Shaping a nanobody against a bacterial HTH cro/C1-type protein

The starting design is a 122-residue nanobody that rests its three CDR loops and part of its framework against a bacterial HTH cro/C1-type domain-containing protein. All structures and outcomes here come from computation, with no affinities measured.

Target: MIRIPTHRTPTHPGEMLLEEFLKPMGISQRELANAIKVPYQRINEIINGKRGITPSTALRLAKAFGVSSDFWMNVQLRWDLYFAKKAETAALDAIQPLPQAHMATNPMEAQH

Starting design: QVQLVETGGGLVQAGGSLRLSCAASGNISSFNMVGWYRQAPGKQRELVAAITADGVEFYADSVQGRFTISRDNAKNAVYLQMNSLTPEDTAVYFCNAIRFPGFWSVKLKHYWGQGTQVTVSS

The predicted pose of the binder on its target:
């Protein structure tokens, strides 16, 4: 019997921005847009899930909130990978591992 | 842990100015953001201004252009210059610092001063 892990849809970067940053800090979308010097519409579209976070926007948000740019890019990456994997399951299942599958691996998975 | 102590509050006539100061017991550059919130009687606490370690400034729409936030890392202090005050600016002003607990946590942690009263008379 194969155990299939349960996955939840990851948090969209816009939901992360709104629910975990703007609301707890008491900052509006317009105030954020002013602070990071982008058009209001860009922030609104990110919040509404219609726009992803680019490296440029991630750098601006990282500066504005004092977190690494890696944080925002990782949130976007999880979103993009989840939907890419979901859309391409059959194509990905057809791919065989390359010769590096001969590299020693261990049960600890610690070699990421 | 950090202690934040506000000074500079008081009574001022409409159109006047005040400068609030906040002294921190800890290193303010270790926080993601430091700044000021205010609470008027019967209202929710609201952001006034904040500044990041990298110098990015946030202002509430209601204070944009009238208030200026600054920080002095050497003195471990945060300042709020308030100009063109109106009675609507009457509130208790709280110094605030924000730290994210880590890379995997999305919960903000607020650190609060005890507040200083600002009263703007007509």
């Amino acid at each position: 019997m194969i155990r299939i892990p349960t996955h939840r849809t990851p948090t969209h970067p816009g939901e992360m921005l709104l629910e975990e940053f703007l609301k707890p800090m008491g900052i509006s979308q317009r105030e954020l847009a002013n602070a990071i010097k982008v058009p209001y519409q860009r922030i609104n579209e990110i919040i509404n899930g219609k726009r992803g976070i680019t490296p440029s926007t991630a750098l601006r948000l990282a500066k504005a909130f004092g977190v690494s740019s890696d944080f925002w890019m990782n949130v976007q990456l999880r979103w993009d990978l989840y939907f890419a994997k979901k859309a391409e399951t059959a194509a990905l299942d057809a791919i065989q591992p390359l010769p590096q599958a001969h590299m020693a691996t261990n049960p600890m998975e610690a070699q990421h | 842990q950090v202690q934040l102590v506000e000074t500079g509050g008081g009574l001022v006539q409409a159109g006047g100015s005040l400068r609030l100061s906040c002294a921190a017991s800890g290193n303010i550059s270790s926080f993601n953001m430091v700044g000021w919130y205010r609470q008027a009687p019967g209202k929710q606490r609201e952001l006034v201004a904040a500044i990041t370690a990298d110098g990015v400034e946030f202002y509430a729409d209601s204070v944009q252009g009238r208030f200026t936030i600054s920080r002095d890392n050497a003195k471990n202090a945060v300042y709020l210059q308030m100009n063109s005050l109106t009675p609507e600016d009457t509130a208790v002003y709280f110094c605030n610092a924000i730290r994210f607990p880590g890379f995997w946590s999305v919960k903000l942690k607020h650190y609060w001063g005890q507040g200083t009263q600002v009263t703007v008379s007509s």

Numbering runs sequentially along each chain, without an antibody scheme. The binder's M33, Y37, I98 and L108 gather around target M25, while N32 hydrogen-bonds to the target backbone at G66. CDR2 lies along target I27, L32, A35, K63 and A64, and CDR3 reaches target M16, E20, F21, P24, V67 and F71. Each round substitutes binder residues in the reference, the best design so far, beginning with this one.

What does D54G+Y59P+I98L do? Predicted binding is greatly reduced. In the reference, D54 lies against target K63, Y59 grazes target E31 and I98 meets target M25. The variant cannot be placed reliably. Glycine and proline may disturb the CDR2 backbone, but no substitution can be singled out.

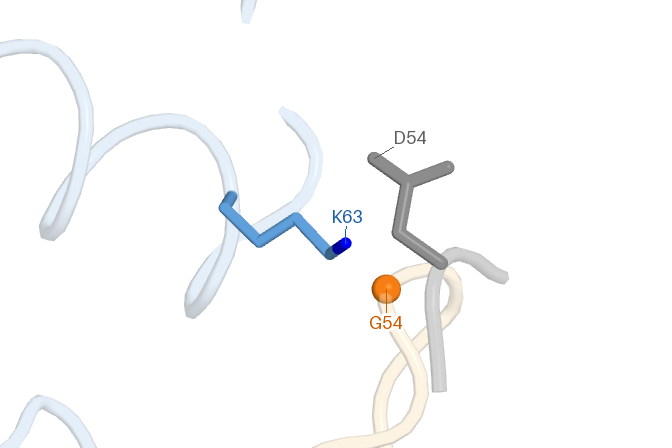
D54G beside target K63, with the old side chain in gray, the new in orange and target residues in blue. Each close-up shows one of several predicted models, with close polar atoms joined by dashes; some don't hold up in repeat predictions, and the text doesn't count them.

How does N32D+V56N fare? It comes out far behind in the prediction, with no dependable pose. Aspartate lacks the amide donor that N32 can offer target G66. Asparagine brings polarity to where V56 nestles among target A35, K63 and A64. Either could be costly.

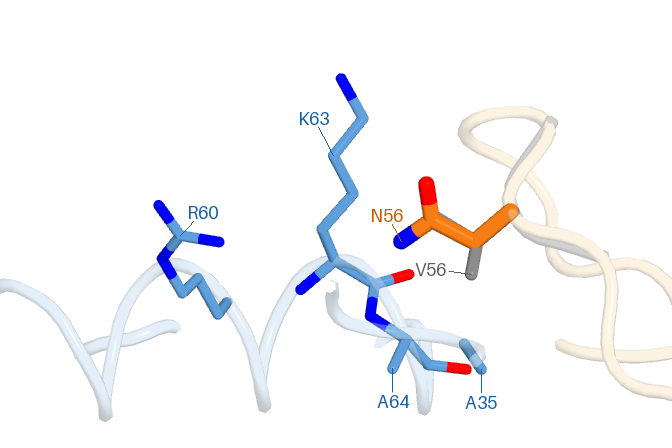
V56N laid onto the reference pose, near target A35, K63 and A64.

What about V56A+F58Y+W104R? This is predicted to be very damaging, and the binder's placement becomes uncertain. W104 only brushes target R78. Alanine shrinks V56, however, and tyrosine adds a hydroxyl where F58 meets target I27, L32 and A35, perhaps spoiling a close nonpolar fit.

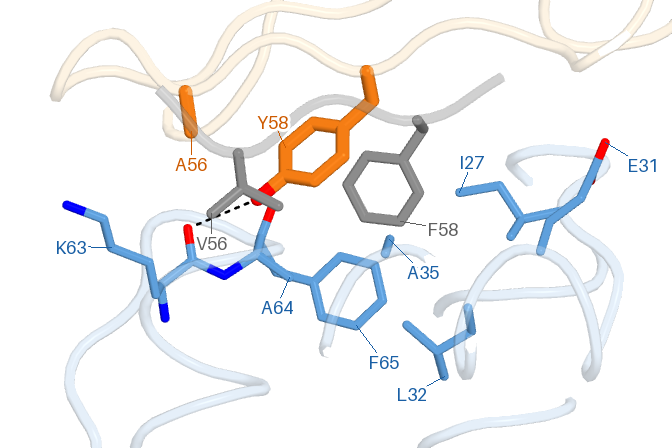
F58Y and V56A with target I27, L32, A35 and A64.

What follows from N32W+D54E? Predicted binding is sharply reduced, and no reliable complex emerges. Tryptophan may be too bulky for N32's place beside target G66. Glutamate keeps the charge near target K63 but lengthens the side chain.

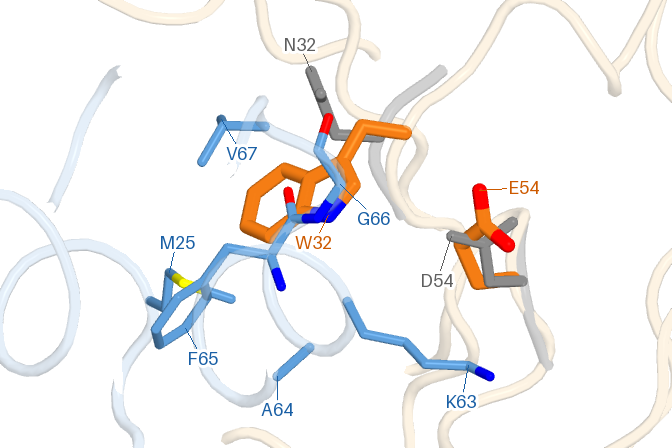
N32W and D54E laid onto the reference pose, near target K63 and G66.

How does F103R+W104S+V106P compare? Predicted binding is improved, and this becomes the reference. Position 103 has no lasting contact before or after, and 104 loses its slight touch on target R78. Where V106 met target M16, E20 and F71, proline only skims E20. Binder P101 gains target F21, but I98 and L108 leave target M25, and F100 leaves target V67. These contacts do not explain the gain, though proline might stiffen CDR3 usefully.

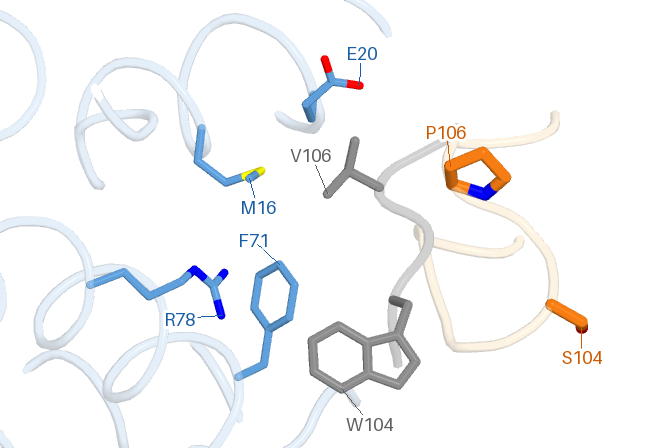
V106P and W104S with target M16, E20, F71 and R78.

Where does N32D+D54H+L108G land? It falls far behind in the prediction. D32 still touches target G66 but loses N32's hydrogen bonds to the backbone of target F65 and G66. H54 stays against target K63. Glycine gives up L108's contact with target P24, and binder H110's hydrogen bond there disappears too. Losing hold at both places plausibly explains the drop.

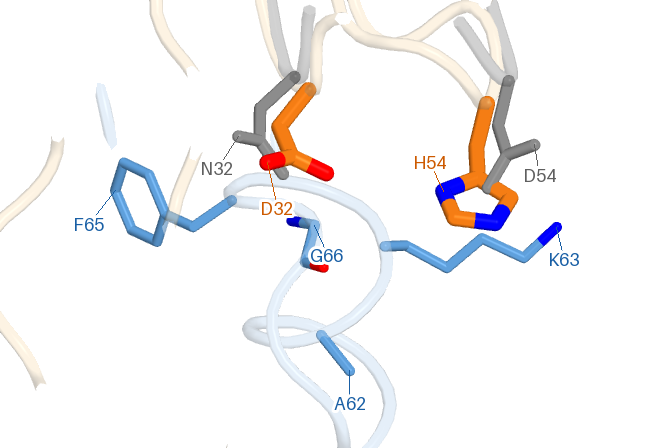
N32D and D54H with target K63, F65 and G66.

What is the effect of M33I+F100R? Predicted binding is heavily reduced, leaving no trustworthy pose. M33 rests on target M25, and F100 on target F21, M25 and F65. A branched side chain and a charged one therefore arrive at the same greasy patch.

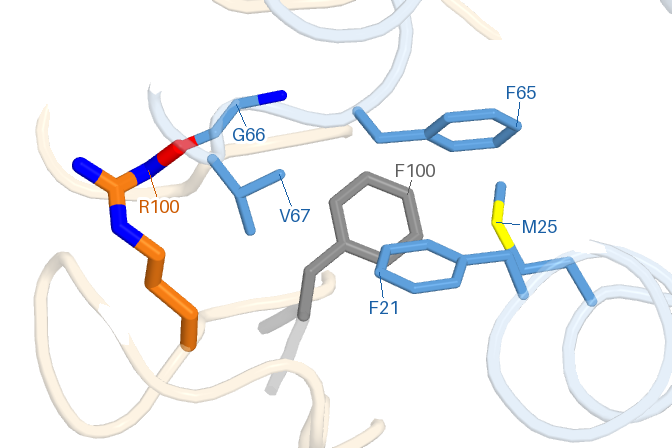
F100R with target F21, M25 and F65.

And T52S+F100R? Predicted binding is greatly improved, and the pair is carried into the reference. T52 only grazed target K63 and A64, whereas the smaller serine hydrogen-bonds to K63's backbone and sits against A64. R100 keeps only target F21. Binder F58 gains target A64, I98 regains target M25, and R103 forms a backbone-to-backbone hydrogen bond with target S68. Binder L47 and P101 lose contacts, and K107 loses a salt bridge to target E20.

Serine may let CDR2 settle closer, though neither substitution is tested alone. Since arginine can evidently be accommodated at 100, M33I becomes the likelier culprit in the previous round.

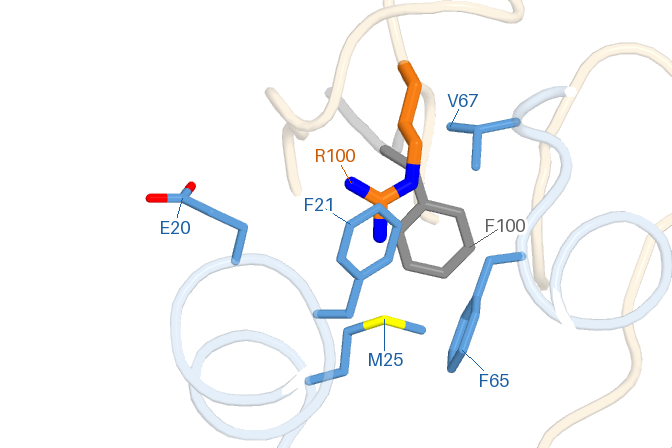
F100R with target E20, F21, M25, F65 and V67.

What happens with S105G+K107G? Predicted binding is essentially unchanged, so the reference stays. Position 105 skims target V67 and F71 either way, and 107 has no stable contact. These side chains seem to contribute little.

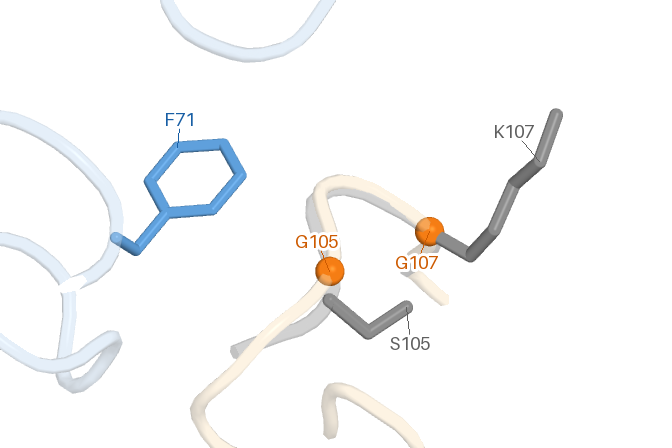
S105G and K107G with target F71.

How does S52V+G102R+L108T do? It is predicted to be severely damaging, with no credible pose. Valine removes the hydroxyl from S52, which bonds to target K63. Threonine offers less nonpolar surface than L108 presents to target P24 and M25, and arginine adds bulk near target V67. Any of these could contribute.

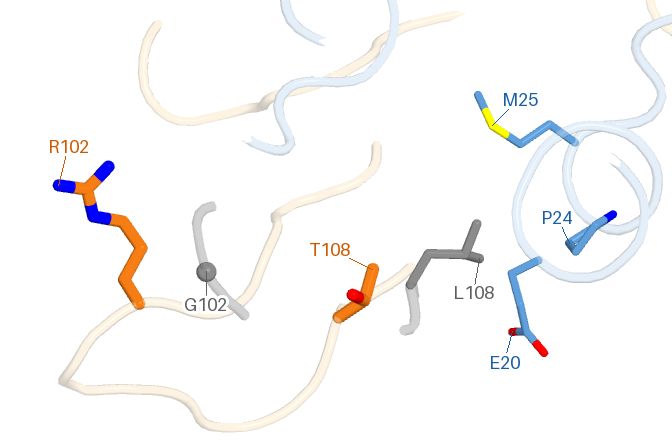
L108T and G102R laid onto the reference pose, near target E20, P24 and M25.

What comes of F58W+S105N? The variant trails badly in the prediction and cannot be positioned with confidence. F58 fits among target I27, L32, A35, A64 and F65, where tryptophan may be too large. S105, with its light touch on target V67 and F71, seems less likely to matter.

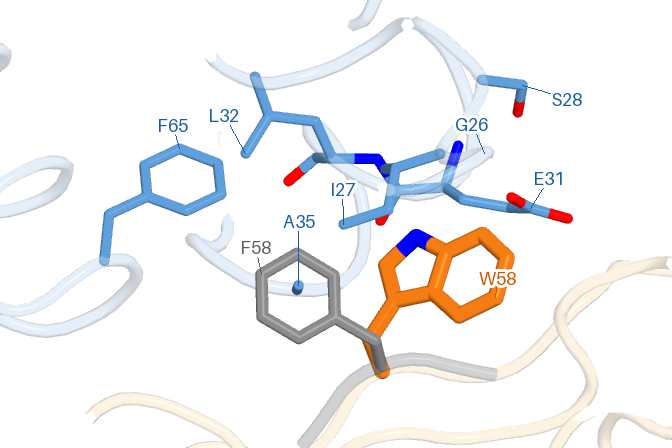
F58W laid onto the reference pose, near target I27, L32, A35 and F65.

What does S52A+F58W+R103E bring? Predicted binding is again much reduced, and the pose is unresolved. Besides enlarging the ring at 58, it removes the hydroxyl beside target K63 and reverses the charge beside target S68. The shared tryptophan is suspect but is not isolated.

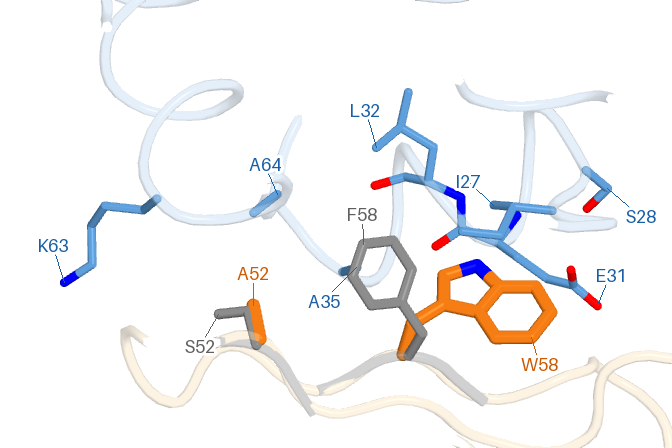
F58W and S52A laid onto the reference pose, near target I27, L32, K63 and A64.

How about R103N+S105N? The pair is predicted to be tolerated, without displacing the reference. N103 gives up the hydrogen bonds to target S68 and just brushes target F71, while N105 loses contact. Binder R100 gains a bond to the backbone of target E20, possibly compensating. Tolerance of S105N here points further toward F58W in their shared round.

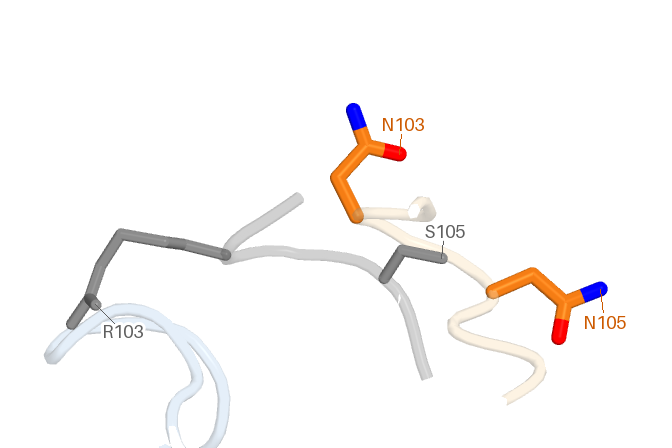
R103N and S105N with the old binder laid onto the new pose, and no target residue close enough to draw.

Where does V56P+S104A+L108Q stand? It comes out far behind in the prediction. The pose shifts: P56 leaves target A35, K63 and A64 to graze R78, and Q108 trades target P24 and M25 for E15. A104 loses serine's faint contacts, and binder H110 loses its bond to target P24. Altering two nonpolar anchors probably unseats the binder.

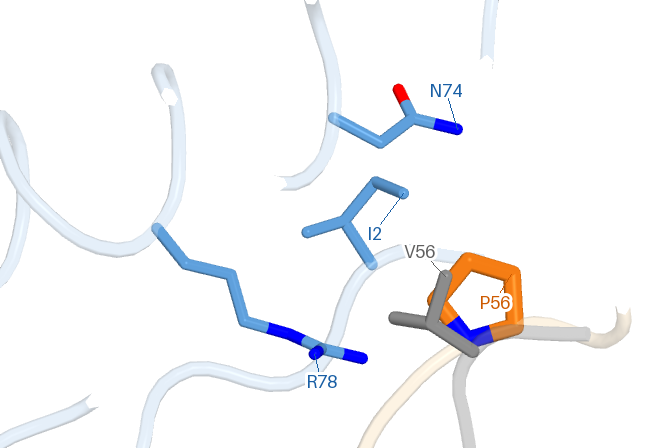
V56P with the old binder laid onto the new pose, near target I2, N74 and R78.

What results from I98M+R100N+P106Y? Predicted binding is reduced, though less drastically. M98 keeps target M25, but N100 loses target F21. P106 in this reference touches target M16, E20, F21 and F71, and tyrosine retains only M16 and F71. Binder L47 regains target I27, while R103 loses its backbone pairing with target S68. Uncovering F21 is a plausible cost.

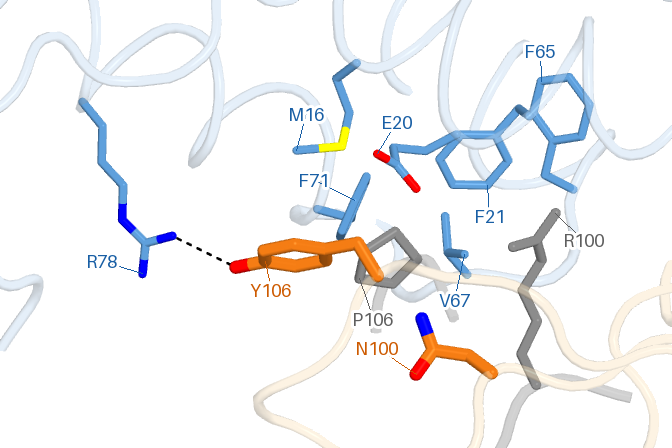
P106Y and R100N with target M16, E20, F21 and F71.

How does F31I+G102S+H110M turn out? Predicted binding is about level, and the reference is kept. Position 31 stays out of contact, and S102 loses a slight touch on target V67. M110 exchanges the hydrogen bond to target P24 for packing against target M25, and binder L108 leaves P24. New bonds from binder R100 and R103 to the backbone of target F65 and G66 may offset those losses.

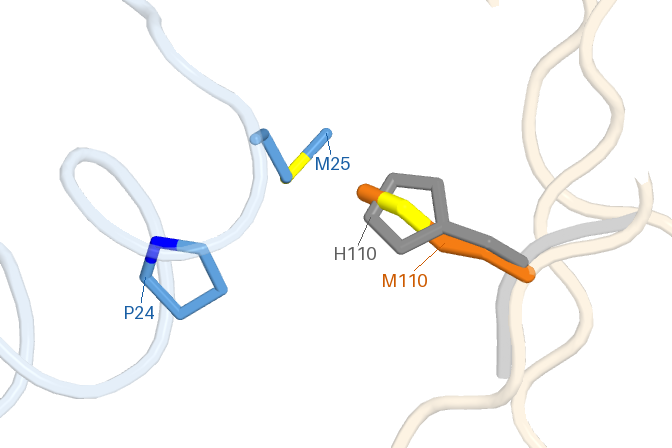
H110M with target P24 and M25.

What does V56R+Y59G yield? Predicted binding is strongly reduced, with no settled placement. Arginine puts a long, positive side chain in valine's niche by target A35, K63 and A64, where the lysine could repel it. Glycine removes only a glancing contact with target E31 but might loosen CDR2.

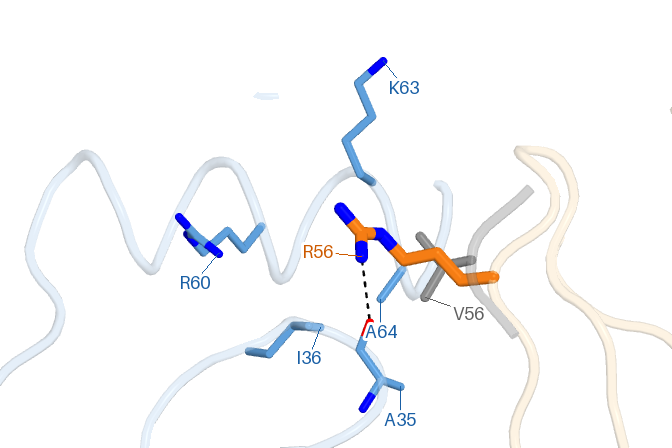
V56R with target A35, R60, K63 and A64.

What about V56I+R103P+L108A? The prediction puts it far behind, without a convincing pose. Isoleucine adds a little bulk near target A35 and A64, proline removes a backbone donor near target S68, and alanine shortens the reach to target P24 and M25. Blame cannot be divided among them.

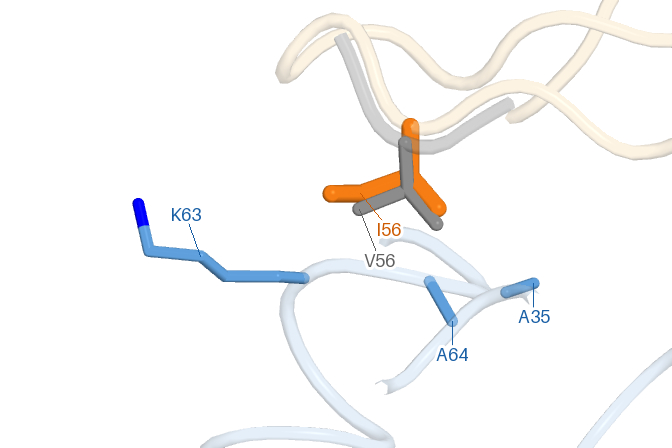
V56I with target A35, K63 and A64.

How does F58K+G102L perform? It is predicted to be highly damaging, and the binder finds no reliable position. Lysine replaces a ring with a charge among target I27, L32, A35, A64 and F65, a likely penalty. Leucine may also crowd target V67, near a position where the smaller serine is tolerated.

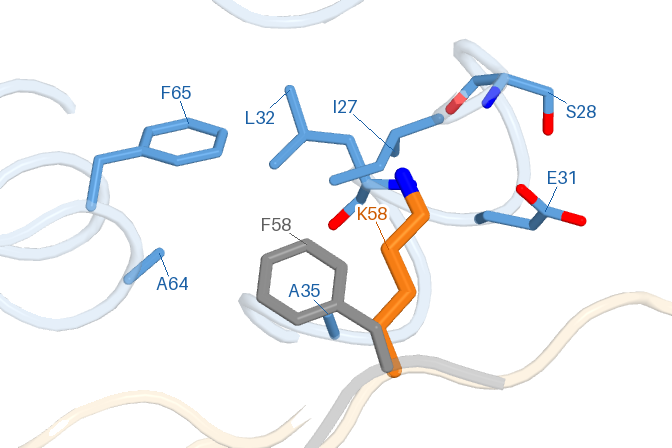
F58K laid onto the reference pose, near target I27, L32, A35 and F65.

The best design overall carries T52S+F100R+F103R+W104S+V106P. It comes out far ahead of the start in the prediction, with a confidently modelled interface.

Final design: QVQLVETGGGLVQAGGSLRLSCAASGNISSFNMVGWYRQAPGKQRELVAAISADGVEFYADSVQGRFTISRDNAKNAVYLQMNSLTPEDTAVYFCNAIRRPGRSSPKLKHYWGQGTQVTVSS

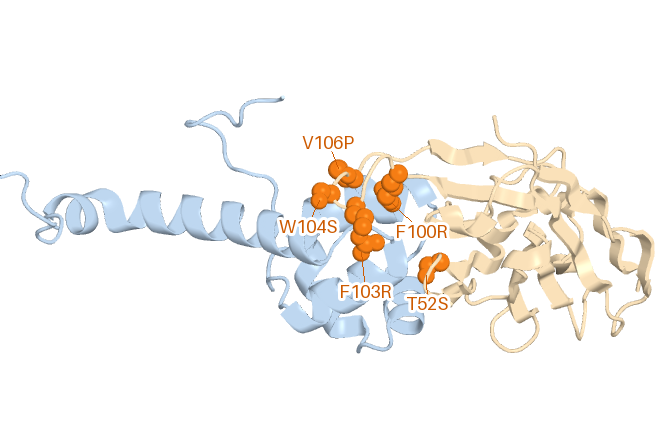
The whole final complex, with the target pale blue, the binder pale orange and side chains that differ from the start as orange spheres.

The predictions favor a binder that covers two nonpolar patches. One, around target I27, L32, A35, A64 and F65, takes phenylalanine at binder position 58 and compact valine at 56, with S52 bonding to the target backbone at K63 and D54 alongside. The other, around target F21, P24 and M25, takes binder M33, Y37, I98 and L108, plus the long side chain of R100, with P106 extending to target M16 and F71. An amide at binder position 32 suits the target backbone near F65.

Binder positions 31, 103, 105, 107 and 110 accept some change with little predicted effect. The predictions argue against bulk or charge at 56 and 58, shorter or polar side chains at 108, and replacing N32, M33 or D54. Because substitutions always come in groups, these preferences are inferences, firmest where several rounds agree.